The target is a DUF1330 domain-containing protein from Pseudoalteromonas.

Target sequence: MYEMLVAMEIHNSERYAKYREAMKPILRQYGGGFSNDFHIAETLLTEGQCQANRLFTIYFPDQASMESFFSDAEYVEVKARYFEDSVSGFDILASYTR

Starting nanobody, numbered sequentially along its chain: QWQLVESGGGLVQAGGSLRLSCTASGFGVVINDGGWYRQTAGNEREWVAWINDKLVTAYADSVKGRFTISRDNAKNTVYLQMNSLKPEDTAVYYCAAWLRRRGSMRGDSYWGQGTPVTVSS

Here is the predicted structure of the unmutated complex.
Amino acid sequence: MYEMLVAMEIHNSERYAKYREAMKPILRQYGGGFSNDFHIAETLLTEGQCQANRLFTIYFPDQASMESFFSDAEYVEVKARYFEDSVSGFDILASYTR
Amino acid sequence: QWQLVESGGGLVQAGGSLRLSCTASGFGVVINDGGWYRQTAGNEREWVAWINDKLVTAYADSVKGRFTISRDNAKNTVYLQMNSLKPEDTAVYYCAAWLRRRGSMRGDSYWGQGTPVTVSS
């Protein structure tokens, strides 16, 4: 599995929830999913640029599947509609094979 | 340091055309993905069009067939060609983009200051 650990700053929780609802079926079509998903209670130290309030791990069968998912036309629309106006920034803290 | 600058807005008659431009400026900046949103007074911002780094495009239903998004990577610019304009297209248009440093996959979301478009009947 190709997996990414992501810290994210969400400024519109309602719109972001719609993003997750719409993107999950598409993510599953590419063999992907979420393995961990947390609200961040407090940041004690960060070298990142954003004030993250969400932390999650997202996985795919391989890196090629990940790249195909992010270029899927239906996903591009979902991202534009719900993600871009709900998320202020994010950091990919790690990417790895497991 | 990095910014998005919109241009091309203004007043136009119904049935007319406008072309909006959005240019990323700043040292080492690259547009990864970009697009357009619009807002009328008292309403939430509405998505209009989006283009990614592989030229995959998407449009809101209200503008399909009338608007075309494109990009010129050499100029760090995203364009919105707006044809067959209607009074309902009257709004402030905002460019938004994921900007990153060349050679990096880390980036942040940026928004332009907005450019007014008025379509008179």

Every structure and binding outcome here is a computed prediction, not a measurement.

## Position 108

Problem: In the binder's CDR3, D108 only grazes target G89. Assess whether D108L damages predicted binding.

Solution: It doesn't; predicted binding improves, and this variant becomes the working design. Leucine rests against target Q49, probably offering a nonpolar packing surface that aspartate lacks.

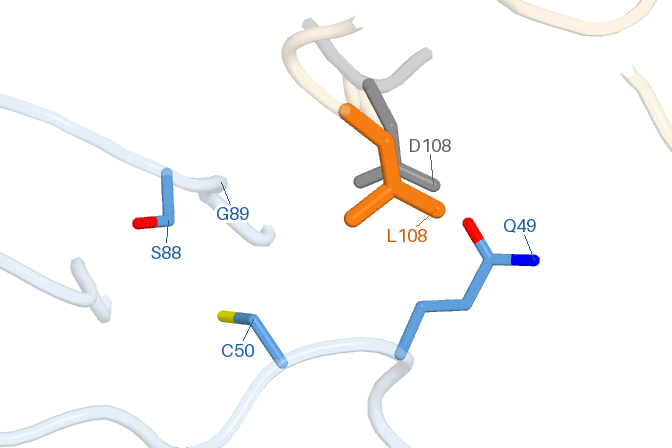
D108L, with the old side chain gray, the new one orange, and target Q49, C50, S88 and G89 blue. In every panel, a dashed line is a polar contact in that particular model; the text goes by what most predictions agree on, which may be fewer bonds.

## Position 58

Problem: Binder A58, in CDR2, lies against E77 on a target helix. Evaluate A58S: better binder, worse binder, or equivalent?

Solution: A worse binder, as modelled. Serine still meets E77, so the contacts alone don't explain the loss. Its hydroxyl may be costly to shield from water.

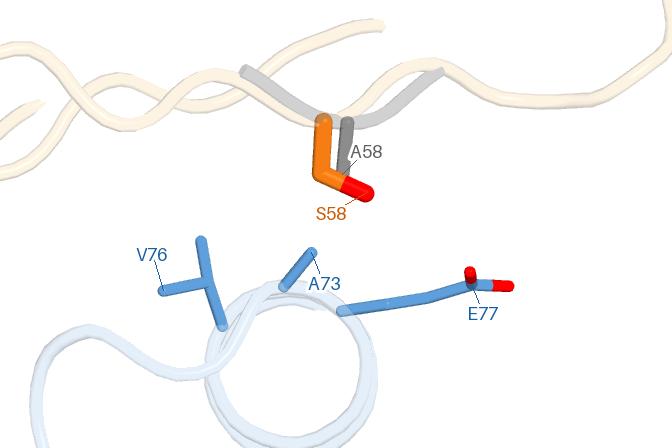
A58S beside target A73, V76 and E77.

## Position 33

Problem: Binder D33, in CDR1, forms a salt bridge with target K79, close to the negative charge of target E84. True or false: D33E would outperform the working design.

Solution: False, it is predicted to underperform. Both the bridge and the nearby like charge persist. The longer side chain may simply fit less comfortably between them.

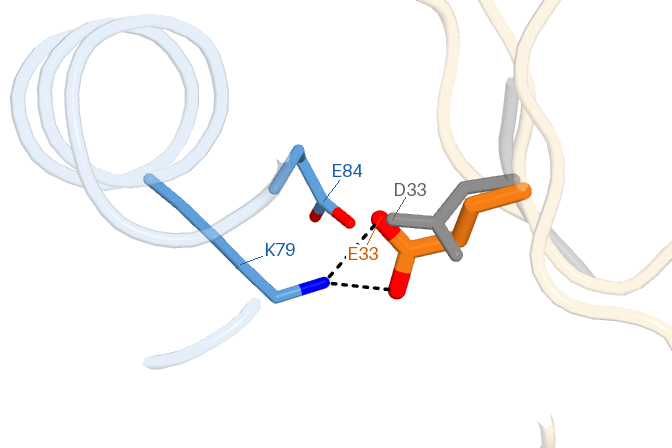
D33E with target K79 and E84.

## Position 105

Problem: Binder M105, in CDR3, leans on I92 in a target strand. Assess whether M105E damages binding.

Solution: It does; predicted binding suffers. Glutamate only brushes target F90 and I92, suggesting that its carboxylate is a poor substitute for methionine against these hydrophobic residues.

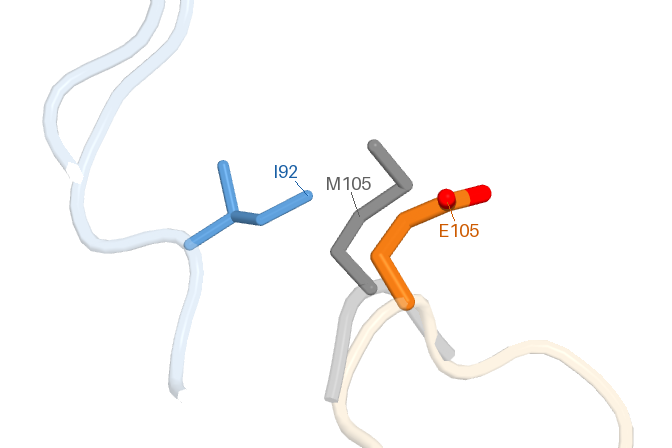
M105E next to target I92.

## Back to position 58

Problem: The working design still has A58 against target E77. Evaluate A58V: better, worse, or equivalent?

Solution: A better binder by prediction, so A58V joins D108L in the working design. Valine keeps E77 and also reaches target A73 and V76. Its methyl groups likely fill space along the helix without the polarity of serine.

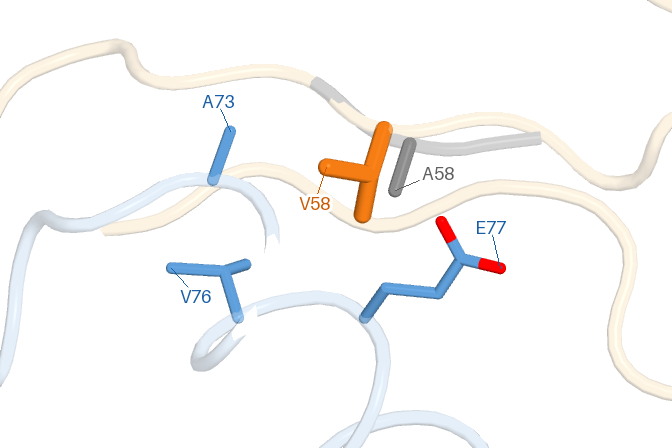
A58V with target A73, V76 and E77.

## Position 56

Problem: Binder V56, in CDR2, nestles against target S71 and A73. True or false: V56E would outperform the working design.

Solution: False, it is predicted to fall far behind. Glutamate finds no stable partner, binder V58 loses target A73, and binder M105 loses its packing and backbone hydrogen bond with target I92. A salt bridge gained between binder E44 and target R15 does not compensate. Charge at this small packing site probably unsettles the wider interface.

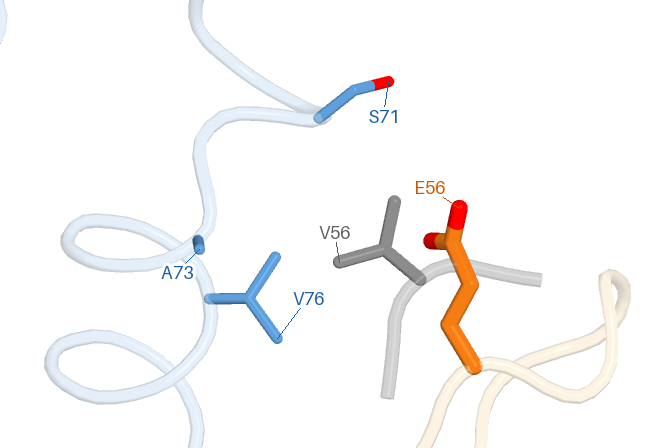
V56E near target S71, A73 and V76.

## Position 54

Problem: Binder K54, in CDR2, makes only glancing contact with target S71. Assess whether K54E damages binding.

Solution: It does; computed binding weakens. Glutamate gains a hydrogen bond to S71, but the backbone bond between binder M105 and target I92 disappears. The new bond may be worth less than the lost one.

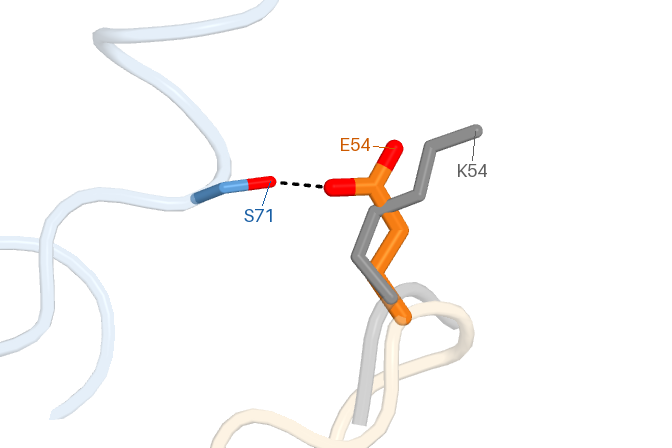
K54E beside target S71.

## Position 50

Problem: Binder W50, in CDR2, covers target A80 and E84. Evaluate W50E: better, worse, or equivalent?

Solution: A far worse binder in the prediction. Glutamate touches both residues and adds a salt bridge to target K79, but brings negative charge close to E84. Elsewhere, binder E44 pairs with target R15, and binder M105 loses its backbone bond to target I92. Repulsion and the missing aromatic surface likely outweigh the new bridges.

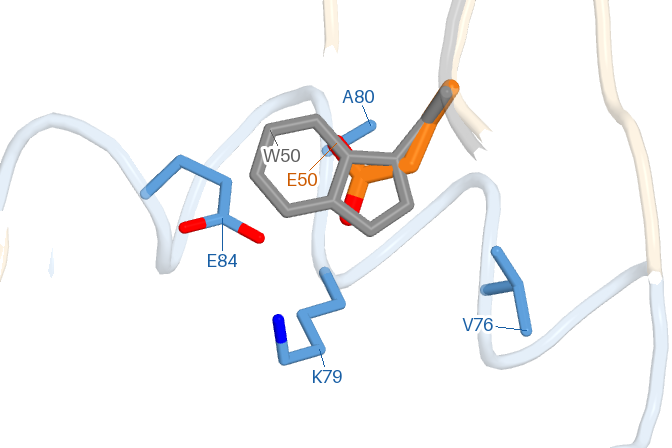
W50E among target V76, K79, A80 and E84.

## Isoleucine at 58

Problem: Binder V58 contacts target A73, V76 and E77. True or false: V58I would outperform the working design.

Solution: False, it is expected to underperform by a wide margin. Isoleucine keeps V76 and E77 but loses A73, while binder E44 bridges to target R15. The site seems to be selective for size, with one extra carbon enough to spoil the fit.

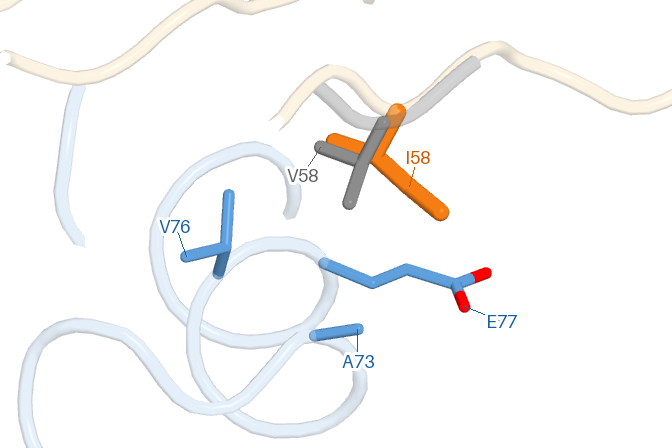
V58I alongside target A73, V76 and E77.

## Position 98

Problem: Binder W98, in CDR3, spreads across target F83, E84, V87, S88, G89 and F90, and hydrogen-bonds to E84. Assess whether W98H damages binding.

Solution: It does; modelled binding suffers. Histidine retains only the packing and hydrogen bond with E84. Binder V56 and M105 also let go of target S71 and I92 respectively, although binder E44 pairs with target R15. The smaller ring apparently cannot span the patch that tryptophan covers.

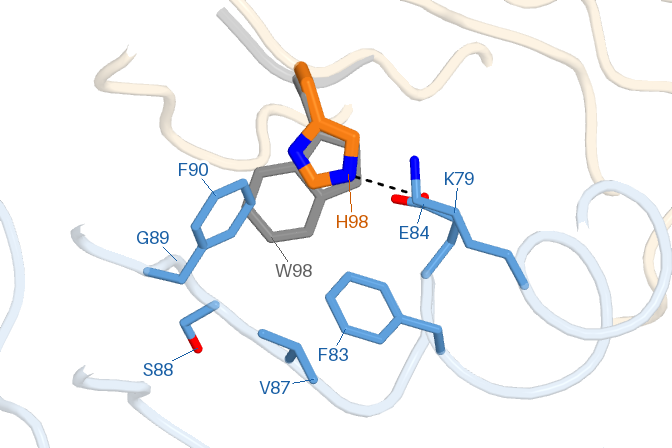
W98H with target K79, F83, E84 and V87 through F90.

## Position 52

Problem: Binder N52, in CDR2, lightly touches target F70, S71 and V76. Evaluate N52F: better, worse, or equivalent?

Solution: Far worse, as computed. The binder cannot be placed reliably on the target, so there are no new contacts to interpret. The ring may be too bulky here, but that is conjecture.

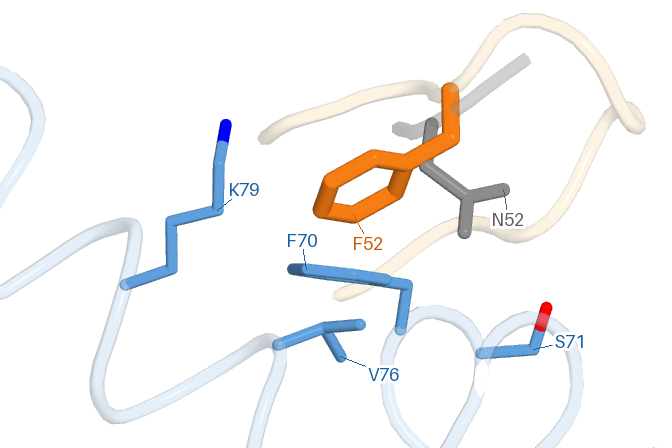
N52F with target F70, S71, V76 and K79.

## Aspartate at 105

Problem: Binder M105 rests on target I92, and their backbones share a hydrogen bond. True or false: M105D would outperform the working design.

Solution: False, its predicted binding is much poorer. Aspartate loses the bond and merely skims target F90 and I92, while binder E44 bridges to target R15. As with glutamate, an acidic group seems unable to settle against this strand.

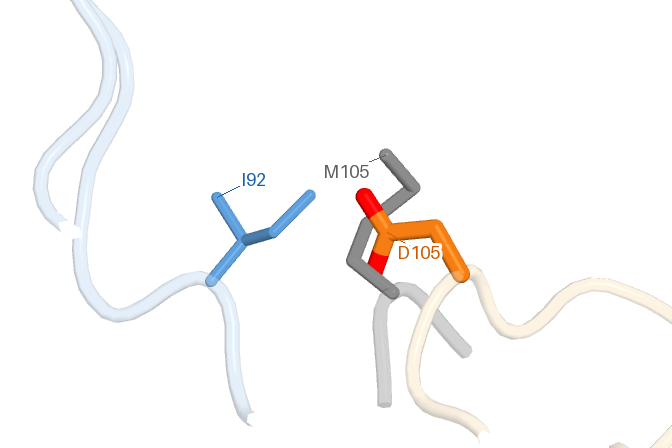
M105D beside target I92.

## Histidine at 108

Problem: Binder L108 sits against target Q49. Assess whether L108H damages binding.

Solution: It does; predicted binding drops sharply. Histidine still meets Q49, and binder E44 pairs with target R15. However, binder V56 loses target S71, and binder M105 loses its backbone bond to target I92. Reaching Q49 is apparently not enough, and leucine's nonpolar character or shape probably matters.

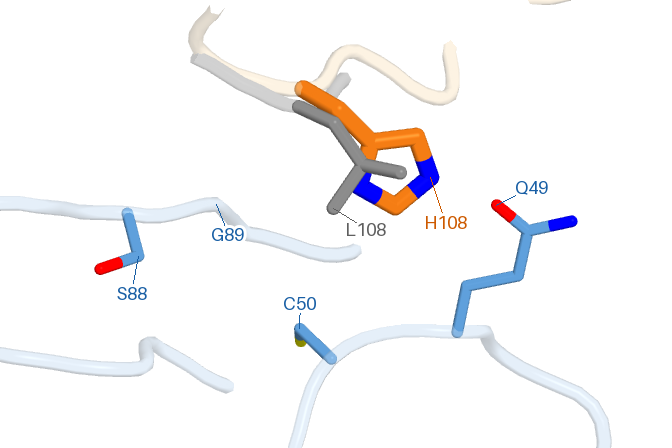
L108H near target Q49, C50, S88 and G89.

## Tyrosine at 105

Problem: Binder M105 holds target I92 through packing and a backbone hydrogen bond. Evaluate M105Y: better, worse, or equivalent?

Solution: A worse binder by prediction. Tyrosine has only faint contact with target F90 and I92, and the backbone bond is gone, though binder E44 gains its bridge to target R15. A rigid ring may keep the loop from lying close to the strand.

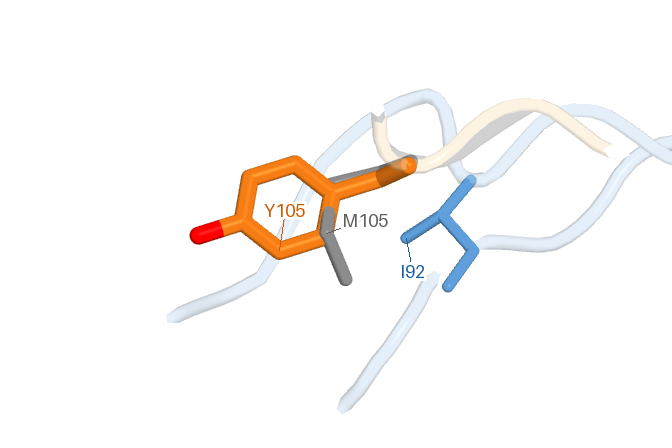
M105Y next to target I92.

## Leucine at 56

Problem: Binder V56 touches target S71 and A73. True or false: V56L would outperform the working design.

Solution: False, it is predicted to underperform. Leucine keeps A73 but trades S71 for target V76. Binder V58 loses A73 and binder M105 loses its hold on target I92, while binder E44 pairs with target R15. The extra bulk plausibly nudges the binder out of position.

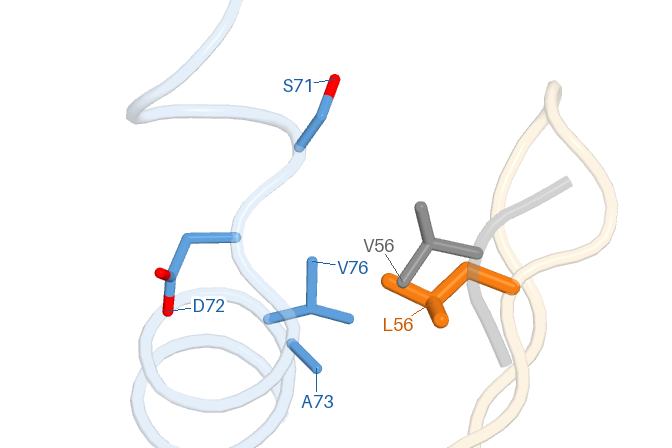
V56L with target S71, D72, A73 and V76.

## Arginine at 105

Problem: The working design retains M105, packed against target I92 and bonded to its backbone. Assess whether M105R damages binding.

Solution: It doesn't; predicted binding improves, and the swap enters the working design. Arginine preserves both I92 interactions and adds a hydrogen bond to target S95, while binder R106 gains contact with target G48. Its long, flexible stem likely stands in for methionine, leaving the polar tip free to bond.

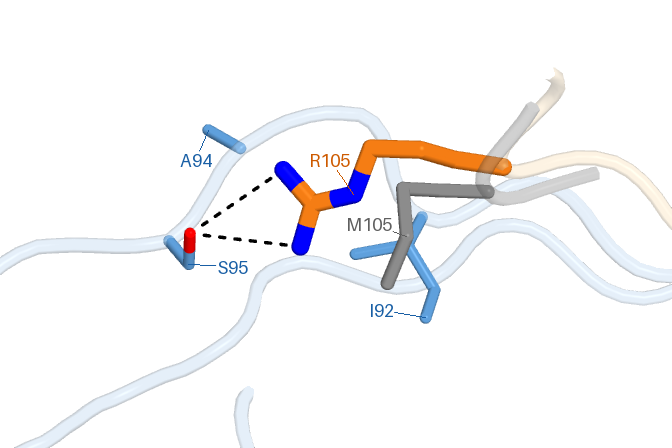
M105R with target I92, A94 and S95.

## Threonine at 56

Problem: Binder V56 still lies against target S71 and A73. Evaluate V56T: better, worse, or equivalent?

Solution: A far worse binder, as modelled. Threonine hydrogen-bonds to the S71 backbone and contacts target A73 and V76, while binder R106 loses target G48. These changes do not readily explain so large a drop. Since threonine is about the size of valine, its polarity is the likely cause.

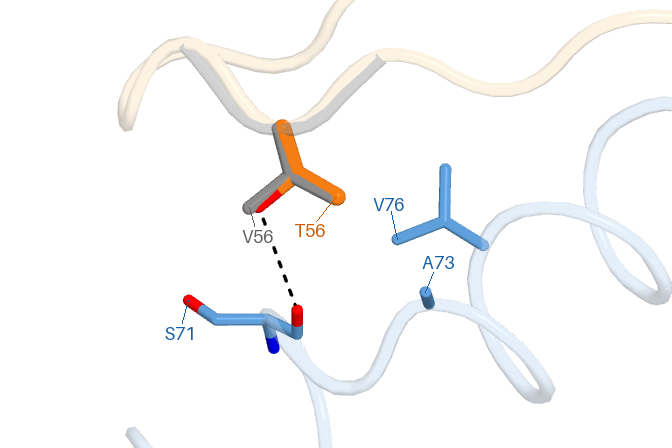
V56T beside target S71, A73 and V76.

## What the target wants

The best design is D108L/A58V/M105R. It is predicted to bind far better than the start, and its interface is modelled with confidence.

Final sequence: QWQLVESGGGLVQAGGSLRLSCTASGFGVVINDGGWYRQTAGNEREWVAWINDKLVTVYADSVKGRFTISRDNAKNTVYLQMNSLKPEDTAVYYCAAWLRRRGSRRGLSYWGQGTPVTVSS

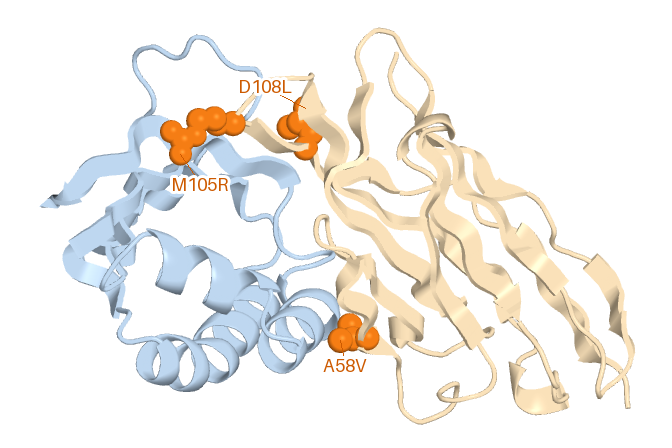
The final complex, with the target pale blue, the binder pale orange, and the side chains changed by D108L/A58V/M105R as orange spheres.

Along the target's helical surface, the predictions favor closely fitted nonpolar side chains. Valine is the best of those tried at binder positions 56 and 58, facing target S71, A73, V76 and E77. Tryptophan is preferred at binder position 50, over target A80 and E84, and at 98, across the patch between target F83 and F90. Binder D33 suits target K79 better than glutamate does. Framework residues Y37, W47 and W111 add contacts, though no swap tests them.

Along the target's strand, the favored design forms backbone hydrogen bonds from binder R105, G107 and S109 to target I92, F90 and S88 respectively, and a salt bridge from binder R106 to target D91. Position 105 does best with a long, flexible, nonacidic side chain, especially an arginine that reaches target S95. Position 108 does best with leucine against target Q49.

The predictions argue against acidic residues at binder positions 50, 54, 56 and 105, polar ones at 56, 58 and 108, extra bulk at 52, 56 and 58, tyrosine at 105, and a smaller ring at 98. They favor an added hydrogen bond or salt bridge only when the existing packing and backbone pairing stay intact.